The target, a STAS/SEC14 domain-containing protein: MLFLCSNIDFHVAIHPNSVLNIIPSKDVLQKHQLDFGDFIFLENTIVAELNEGITFGWELAKQVIALAEKVYGKDLHVNYISNRMYDYSVVAQDWLKFFNQNRKFRSFCIVTHGWTGTTNIKIERLFYKEGEIKHFTDLKEALAFTGNLPAQ

The starting design, a 90-residue minibinder: MSEEQKRRIDETLRRLAETLDKIDEQSEGMELPIKLASVLNALVESIFGSGDPDEALKDAEEVQKNTSENPDLVDKFVKDFRELAEIIKE

The predicted pose of the binder on its target:
Amino acid sequence: MLFLCSNIDFHVAIHPNSVLNIIPSKDVLQKHQLDFGDFIFLENTIVAELNEGITFGWELAKQVIALAEKVYGKDLHVNYISNRMYDYSVVAQDWLKFFNQNRKFRSFCIVTHGWTGTTNIKIERLFYKEGEIKHFTDLKEALAFTGNLPAQ
Amino acid sequence: MSEEQKRRIDETLRRLAETLDKIDEQSEGMELPIKLASVLNALVESIFGSGDPDEALKDAEEVQKNTSENPDLVDKFVKDFRELAEIIKE
């Protein structure tokens, strides 16, 4: 018998829109639970699942970059999926700092799950100079685009 | 928030982004584009209930007051910024 509502400490469930509900654990190379979000490293793709209410800019991004470079190399020629399950802010102009480090993602995908998640994208596109932001409303489509699921 | 309000926000953001792109193209360096992007980020955060659209507008008007670069484009940006702040408050 399971009392989900009465025992909150044992009900830390995976968010229904998380990549962890789709990609089997054997395909996850590393999972990093940082103070501001979870980063799931796949063979050629980083999936970012950031926490509600954070402001994501260069100072936080540097921490993720340091981890990713150890796995993927300094060029970071990997796909990046920003799976925006929660509402948070992006310091869009800090994309300029990322590109000044001679880095370029293979692709950059944003997955939104509601209208509020779309508001930052317009500003980010102004500063995302080294490619095109790909926008999806279904995580499975972004995973297929990056070669992590069969096309549907 | 109504679907019409969302549409008006999206359209006004598109205009702001286009104007900011022109300011970025015409500015000497990145100081002005970065300042304007920063106040726009703050206004967008007020959609989430974080912050005050009137304070973001005041900050945008301070940037306008303190720059002599691209005055026509900056004036257009602040006009559309004010419009967006009013839409968010509806």

The site included a helical stretch of the target bearing Trp115, Thr116, Thr119, Asn120, Lys122, Ile123, Leu126 and Phe127. Beside it lay the loop from Asp87 to Val91, the helical residues Ala92, Gln93 and Leu96, and another loop from Gly53 to Thr55. The binder faced this surface with its first two helices. All structures were computed, and every effect on binding was a judgement from a model's assessment of the interface, not a measurement.

## Round 1: S50M

Ser50, in a binder loop after helix 2, had no consistent contact with the target. With S50M, the modelled interface improved, and the variant became the current lead. Met50 lay against target Gly53, while binder Val44 and Ile47 gained packing on target Thr119. The longer, nonpolar side chain probably bridged a gap that serine could not.

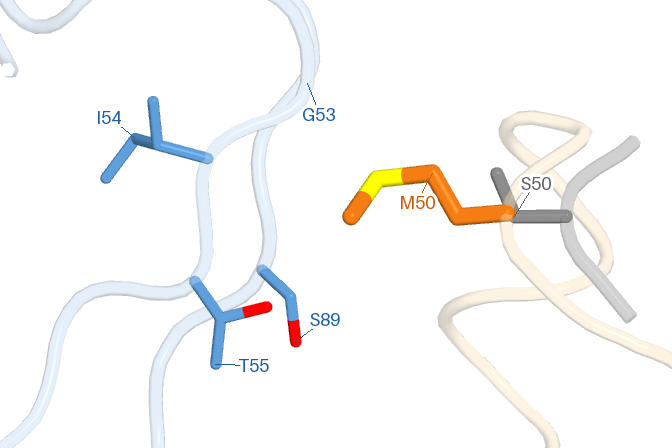
S50M, with the old side chain in gray, the new one in orange, and target Gly53, Ile54, Thr55 and Ser89 in blue. Dashes in these pictures mark polar contacts in a single prediction; the text follows the consensus of the predictions, so the two can differ.

## Round 2: F48Y

F48Y added a hydroxyl to binder Phe48, a helix 2 residue resting on target Asp87, Tyr88 and Thr116. The mutation was predicted to be neutral and was not kept. Tyrosine preserved that packing and formed hydrogen bonds to target Thr119 and Asn120, which may only have repaid the cost of removing the hydroxyl from water.

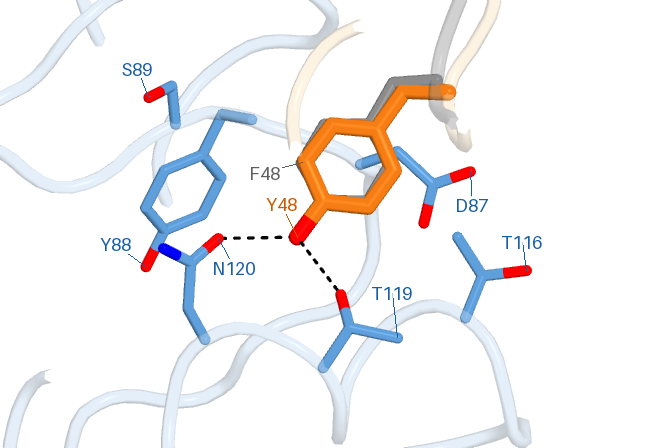
F48Y among target Asp87, Tyr88, Thr116, Thr119 and Asn120.

## Round 3: L13A

In binder helix 1, L13A shortened a leucine that packed against target Thr119. The modelled interface deteriorated sharply, so Leu13 stayed. Alanine hardly reached Thr119, and binder Ile47 and Phe48 lost contact with target Thr119 and Tyr88, respectively. The leucine apparently both filled space at the interface and supported the neighbouring helix.

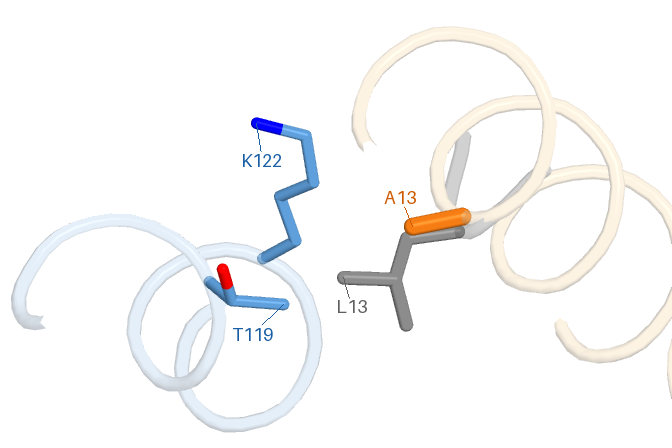
L13A beside target Thr119 and Lys122.

## Round 4: K6Q

K6Q removed the charge from binder Lys6, which lay against target Trp115 early in helix 1. The prediction was essentially unchanged, and lysine was retained. Glutamine met the same indole ring, suggesting that this contact did not require a positive charge.

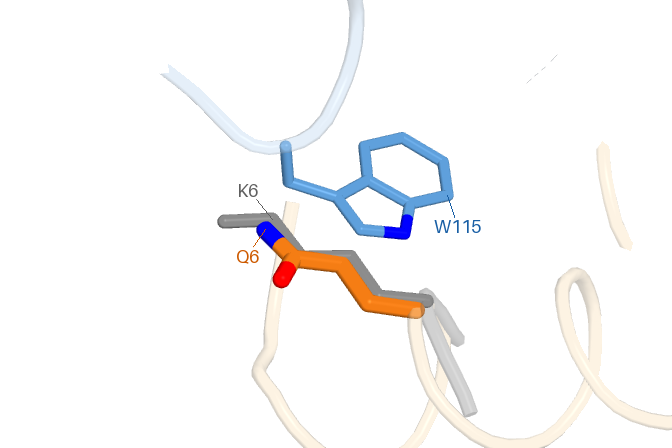
K6Q next to target Trp115.

## Round 5: R14D

Binder Arg14, in helix 1, only grazed target Lys122. The charge reversal R14D was predicted to be beneficial and entered the current lead. Asp14 formed a salt bridge with Lys122, binder Leu13 gained packing on that lysine, and binder Val44 reached target Ile123. Replacing like charges with a complementary pair was the likely cause.

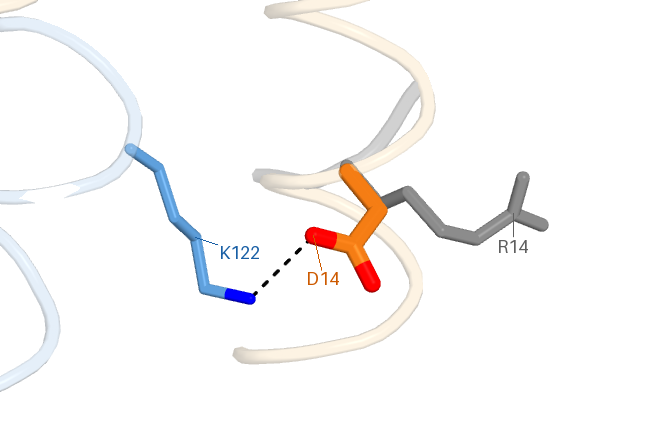
R14D opposite target Lys122.

## Round 6: L40S+V44D

L40S+V44D made two positions in binder helix 2 polar. Both had contacted target Ile123, and Val44 also touched target Thr119. The modelled interface deteriorated, and the pair was dropped. Ser40 scarcely met Ile123, while Asp44 traded its packing for a hydrogen bond to Thr119. Contacts gained elsewhere, including binder Met30 on target Phe127, did not compensate. Lost nonpolar cover over Ile123 or a partly buried carboxylate could have been responsible, but the mutations were not tested separately.

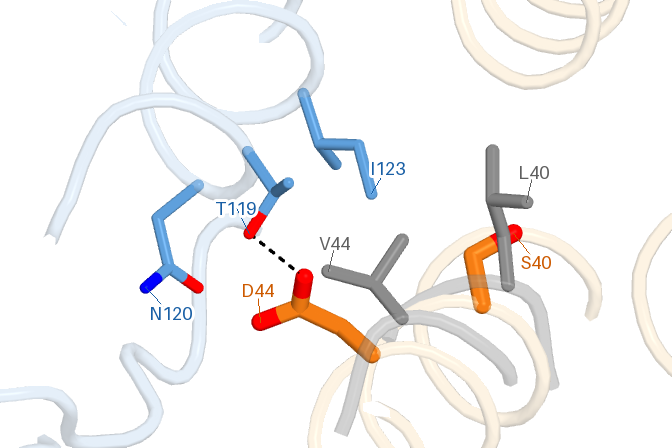
L40S+V44D with target Thr119, Asn120 and Ile123.

## Round 7: F48S

F48S removed the ring of binder Phe48, which at this stage touched target Asp87, Tyr88, Thr116 and Asn120. The modelled interface held steady, and the current lead stood. Serine kept only the Asp87 contact. Taken with F48Y, this suggested that the ring contributed less than its many neighbours implied.

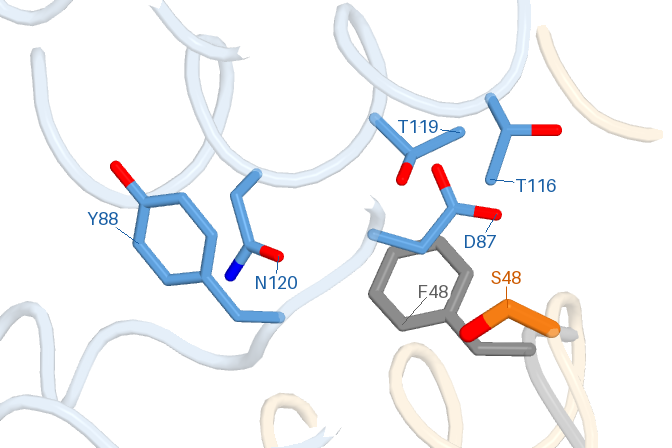
F48S amid target Asp87, Tyr88, Thr116 and Asn120.

## Round 8: D21R

D21R reversed the charge of binder Asp21, a helix 1 residue adjoining target Leu126. The modelled interface improved, and Arg21 was carried forward. It packed on the same leucine, so the contacts did not explain the gain. Possibly arginine's longer aliphatic stem suited a nonpolar neighbour better than a short carboxylate did.

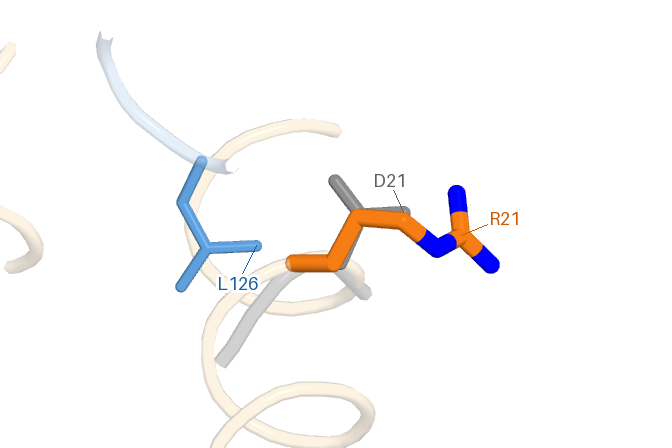
D21R alongside target Leu126.

## Round 9: D24M+I34L

D24M+I34L altered both binder helices at the site. Asp24 in helix 1 had formed a salt bridge with target Lys129, and Ile34 in helix 2 had rested on target Gln93 and Leu96. Predicted to be beneficial, the pair joined the current lead. Met24 gave up the salt bridge and packed against target Phe127, while Leu34 kept only Gln93. Binder Asp10 and Met50 also reached target Lys122 and Tyr88, respectively. Methionine on an aromatic ring may have outweighed the ion pair, although this round alone could not apportion the credit.

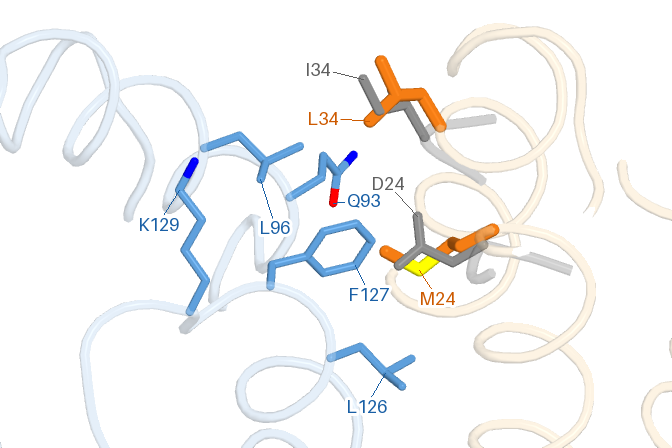
D24M+I34L with target Gln93, Leu96, Phe127 and Lys129.

## Round 10: L34I

Binder Leu34, touching target Gln93, was returned to isoleucine by L34I. The reversion was predicted to be neutral, and leucine remained. Ile34 regained target Leu96, binder Met24 and Met30 added contacts with target Leu126 and Phe127, and binder Met50 left target Tyr88. Since either isomer served at position 34, D24M probably accounted for the preceding gain.

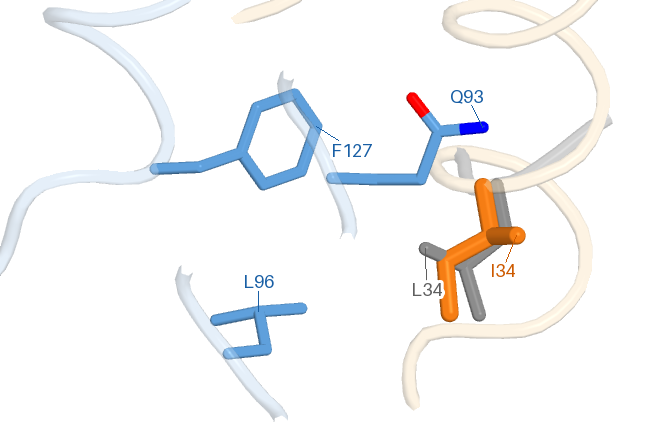
L34I near target Gln93, Leu96 and Phe127.

## Round 11: M1E

At the binder's N-terminus, M1E replaced a methionine that leaned on target Trp115. It made no appreciable difference to the prediction and was not adopted. Glu1 found no lasting partner on the target. The terminal contact seemed dispensable, perhaps because other binder residues still surrounded the tryptophan.

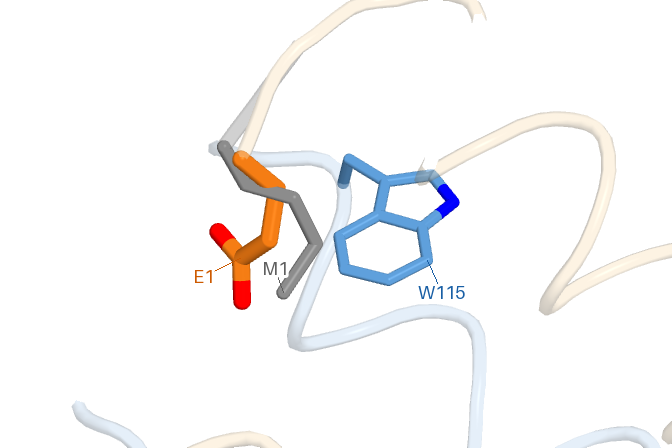
M1E shown with target Trp115.

## Round 12: N41E

N41E placed a longer, acidic side chain in binder helix 2, where Asn41 had hydrogen-bonded to target Gln93. The modelled interface neither improved nor deteriorated, and Asn41 stayed. Glu41 packed against target Val91, Ala92 and Ile123 and hydrogen-bonded to the Ala92 backbone, while binder Ala37 lost its contact with Gln93. The gains and losses plausibly cancelled.

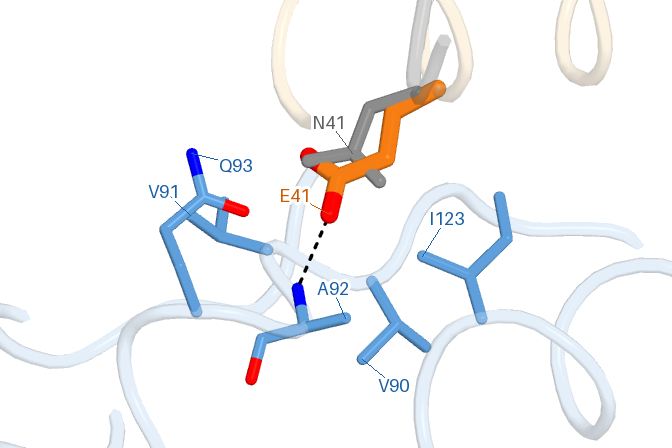
N41E among target Val91, Ala92, Gln93 and Ile123.

## Round 13: L13G+A17E

L13G+A17E changed successive turns of binder helix 1. Leu13 had packed against target Thr119 and Lys122, whereas Ala17 only brushed target Lys122 and Leu126. The combination was predicted to be strongly deleterious and was discarded. Glu17 reached both its neighbours, but Gly13 made little contact with Thr119. Among other shifts, binder Asp10, Val44 and Ile47 lost packing on target Lys122, Ile123 and Thr119, respectively. The result echoed L13A, and glycine may also have loosened the helix, but the glutamate's share was unresolved.

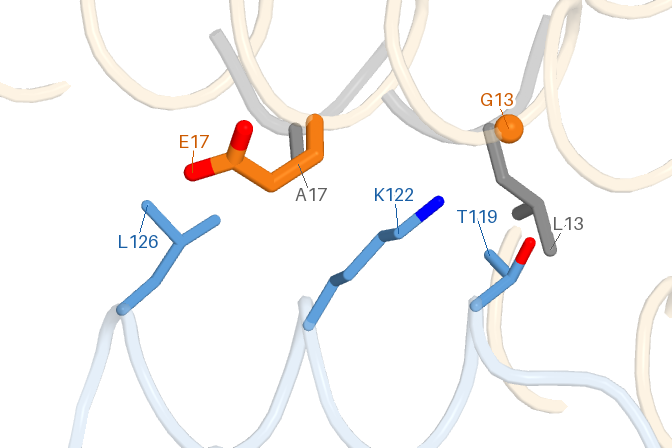
L13G+A17E facing target Thr119, Lys122 and Leu126.

## Round 14: A17E

A17E was then made alone, at the binder alanine that lightly touched target Lys122 and Leu126. The modelled interface deteriorated, though less than with the pair, and the mutation was set aside. Glu17 packed on both residues and binder Met24 reached Leu126, but binder Asp10 lost Lys122. Despite its complementary charge, glutamate may have crowded the existing arrangement around the lysine.

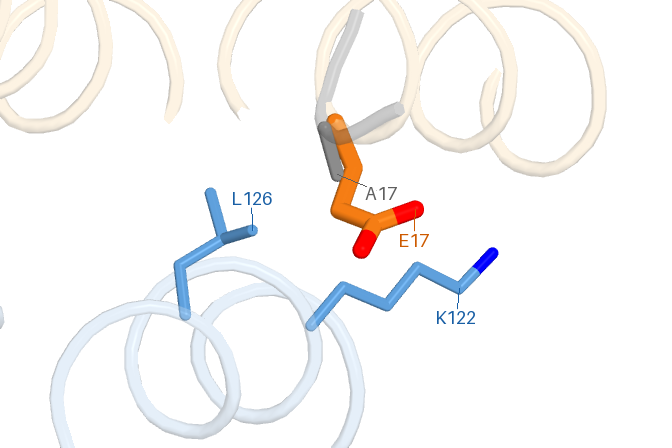
A17E beside target Lys122 and Leu126.

## Round 15: A17F

A17F put an aromatic ring in place of the same binder alanine, at the edge of target Lys122 and Leu126. It was predicted to be deleterious, leaving the current lead unchanged. Phe17 contacted both, but binder Asp10 and Leu13 lost their packing on Lys122, and binder Met50 lost target Tyr88. With acidic and aromatic replacements both disfavoured, size was the likelier problem.

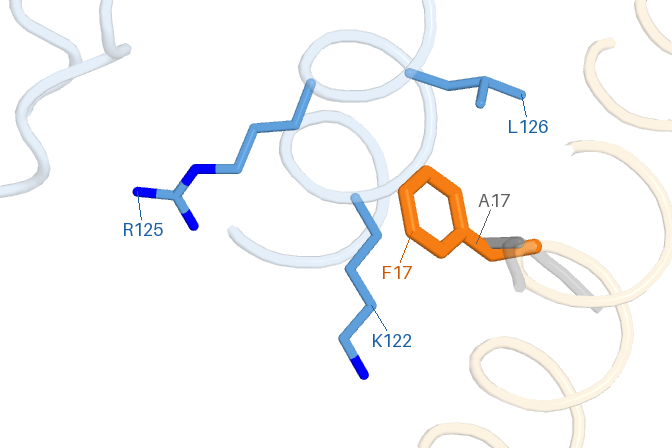
A17F near target Lys122, Arg125 and Leu126.

## Round 16: A37T

Binder Ala37, in helix 2, sat against target Gln93 and Phe127. A37T was predicted to be neutral and was not carried forward. Threonine kept both contacts, and binder Ser38 gained a hydrogen bond to Gln93, while binder Met50 parted from target Tyr88. There appeared to be room for a slightly larger residue, but no net reward.

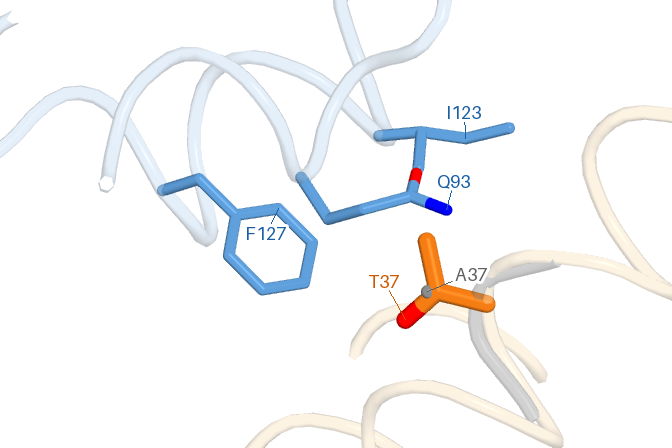
A37T with target Gln93, Ile123 and Phe127.

## The resulting design

The best design of the series carried R14D+D21R+D24M+I34L+S50M. Its interface was modelled with confidence and was greatly improved over that of the start.

Its sequence: MSEEQKRRIDETLDRLAETLRKIMEQSEGMELPLKLASVLNALVESIFGMGDPDEALKDAEEVQKNTSENPDLVDKFVKDFRELAEIIKE

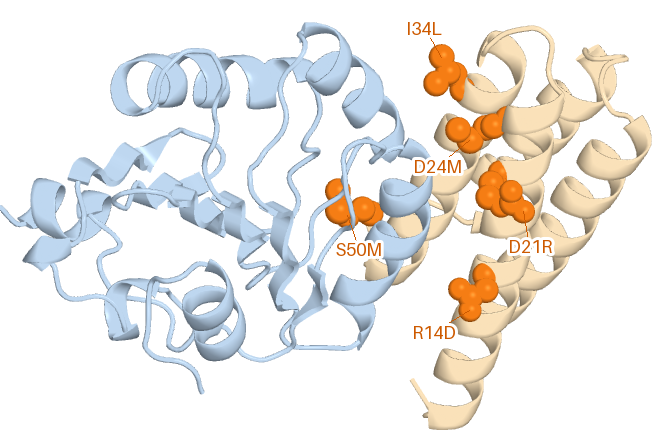
The whole final complex, with the target in pale blue, the binder in pale orange, and side chains that differ from the start as orange spheres.

## What the target asked of a binder

The predictions favoured a nonpolar centre, with binder Leu13, Leu40, Val44 and Ile47 covering target Thr119 and Ile123. A bulky aliphatic side chain at position 13 was the clearest requirement. Around this centre, they favoured an acid at binder position 14 for target Lys122, arginine at 21 over target Leu126, methionine at 24 against target Phe127, and methionine at 50 reaching target Gly53. Binder Lys6, Ile9, Asp10 and Ile47 surrounded target Trp115, though the last three were never varied.

The changes to avoid, by the same predictions, were truncating binder Leu13, making positions 40 and 44 polar together, and placing a large side chain at 17. Binder positions 1, 6, 34, 37, 41 and 48 tolerated the replacements tried, and extra contacts or hydrogen bonds there brought no predicted gain in binding.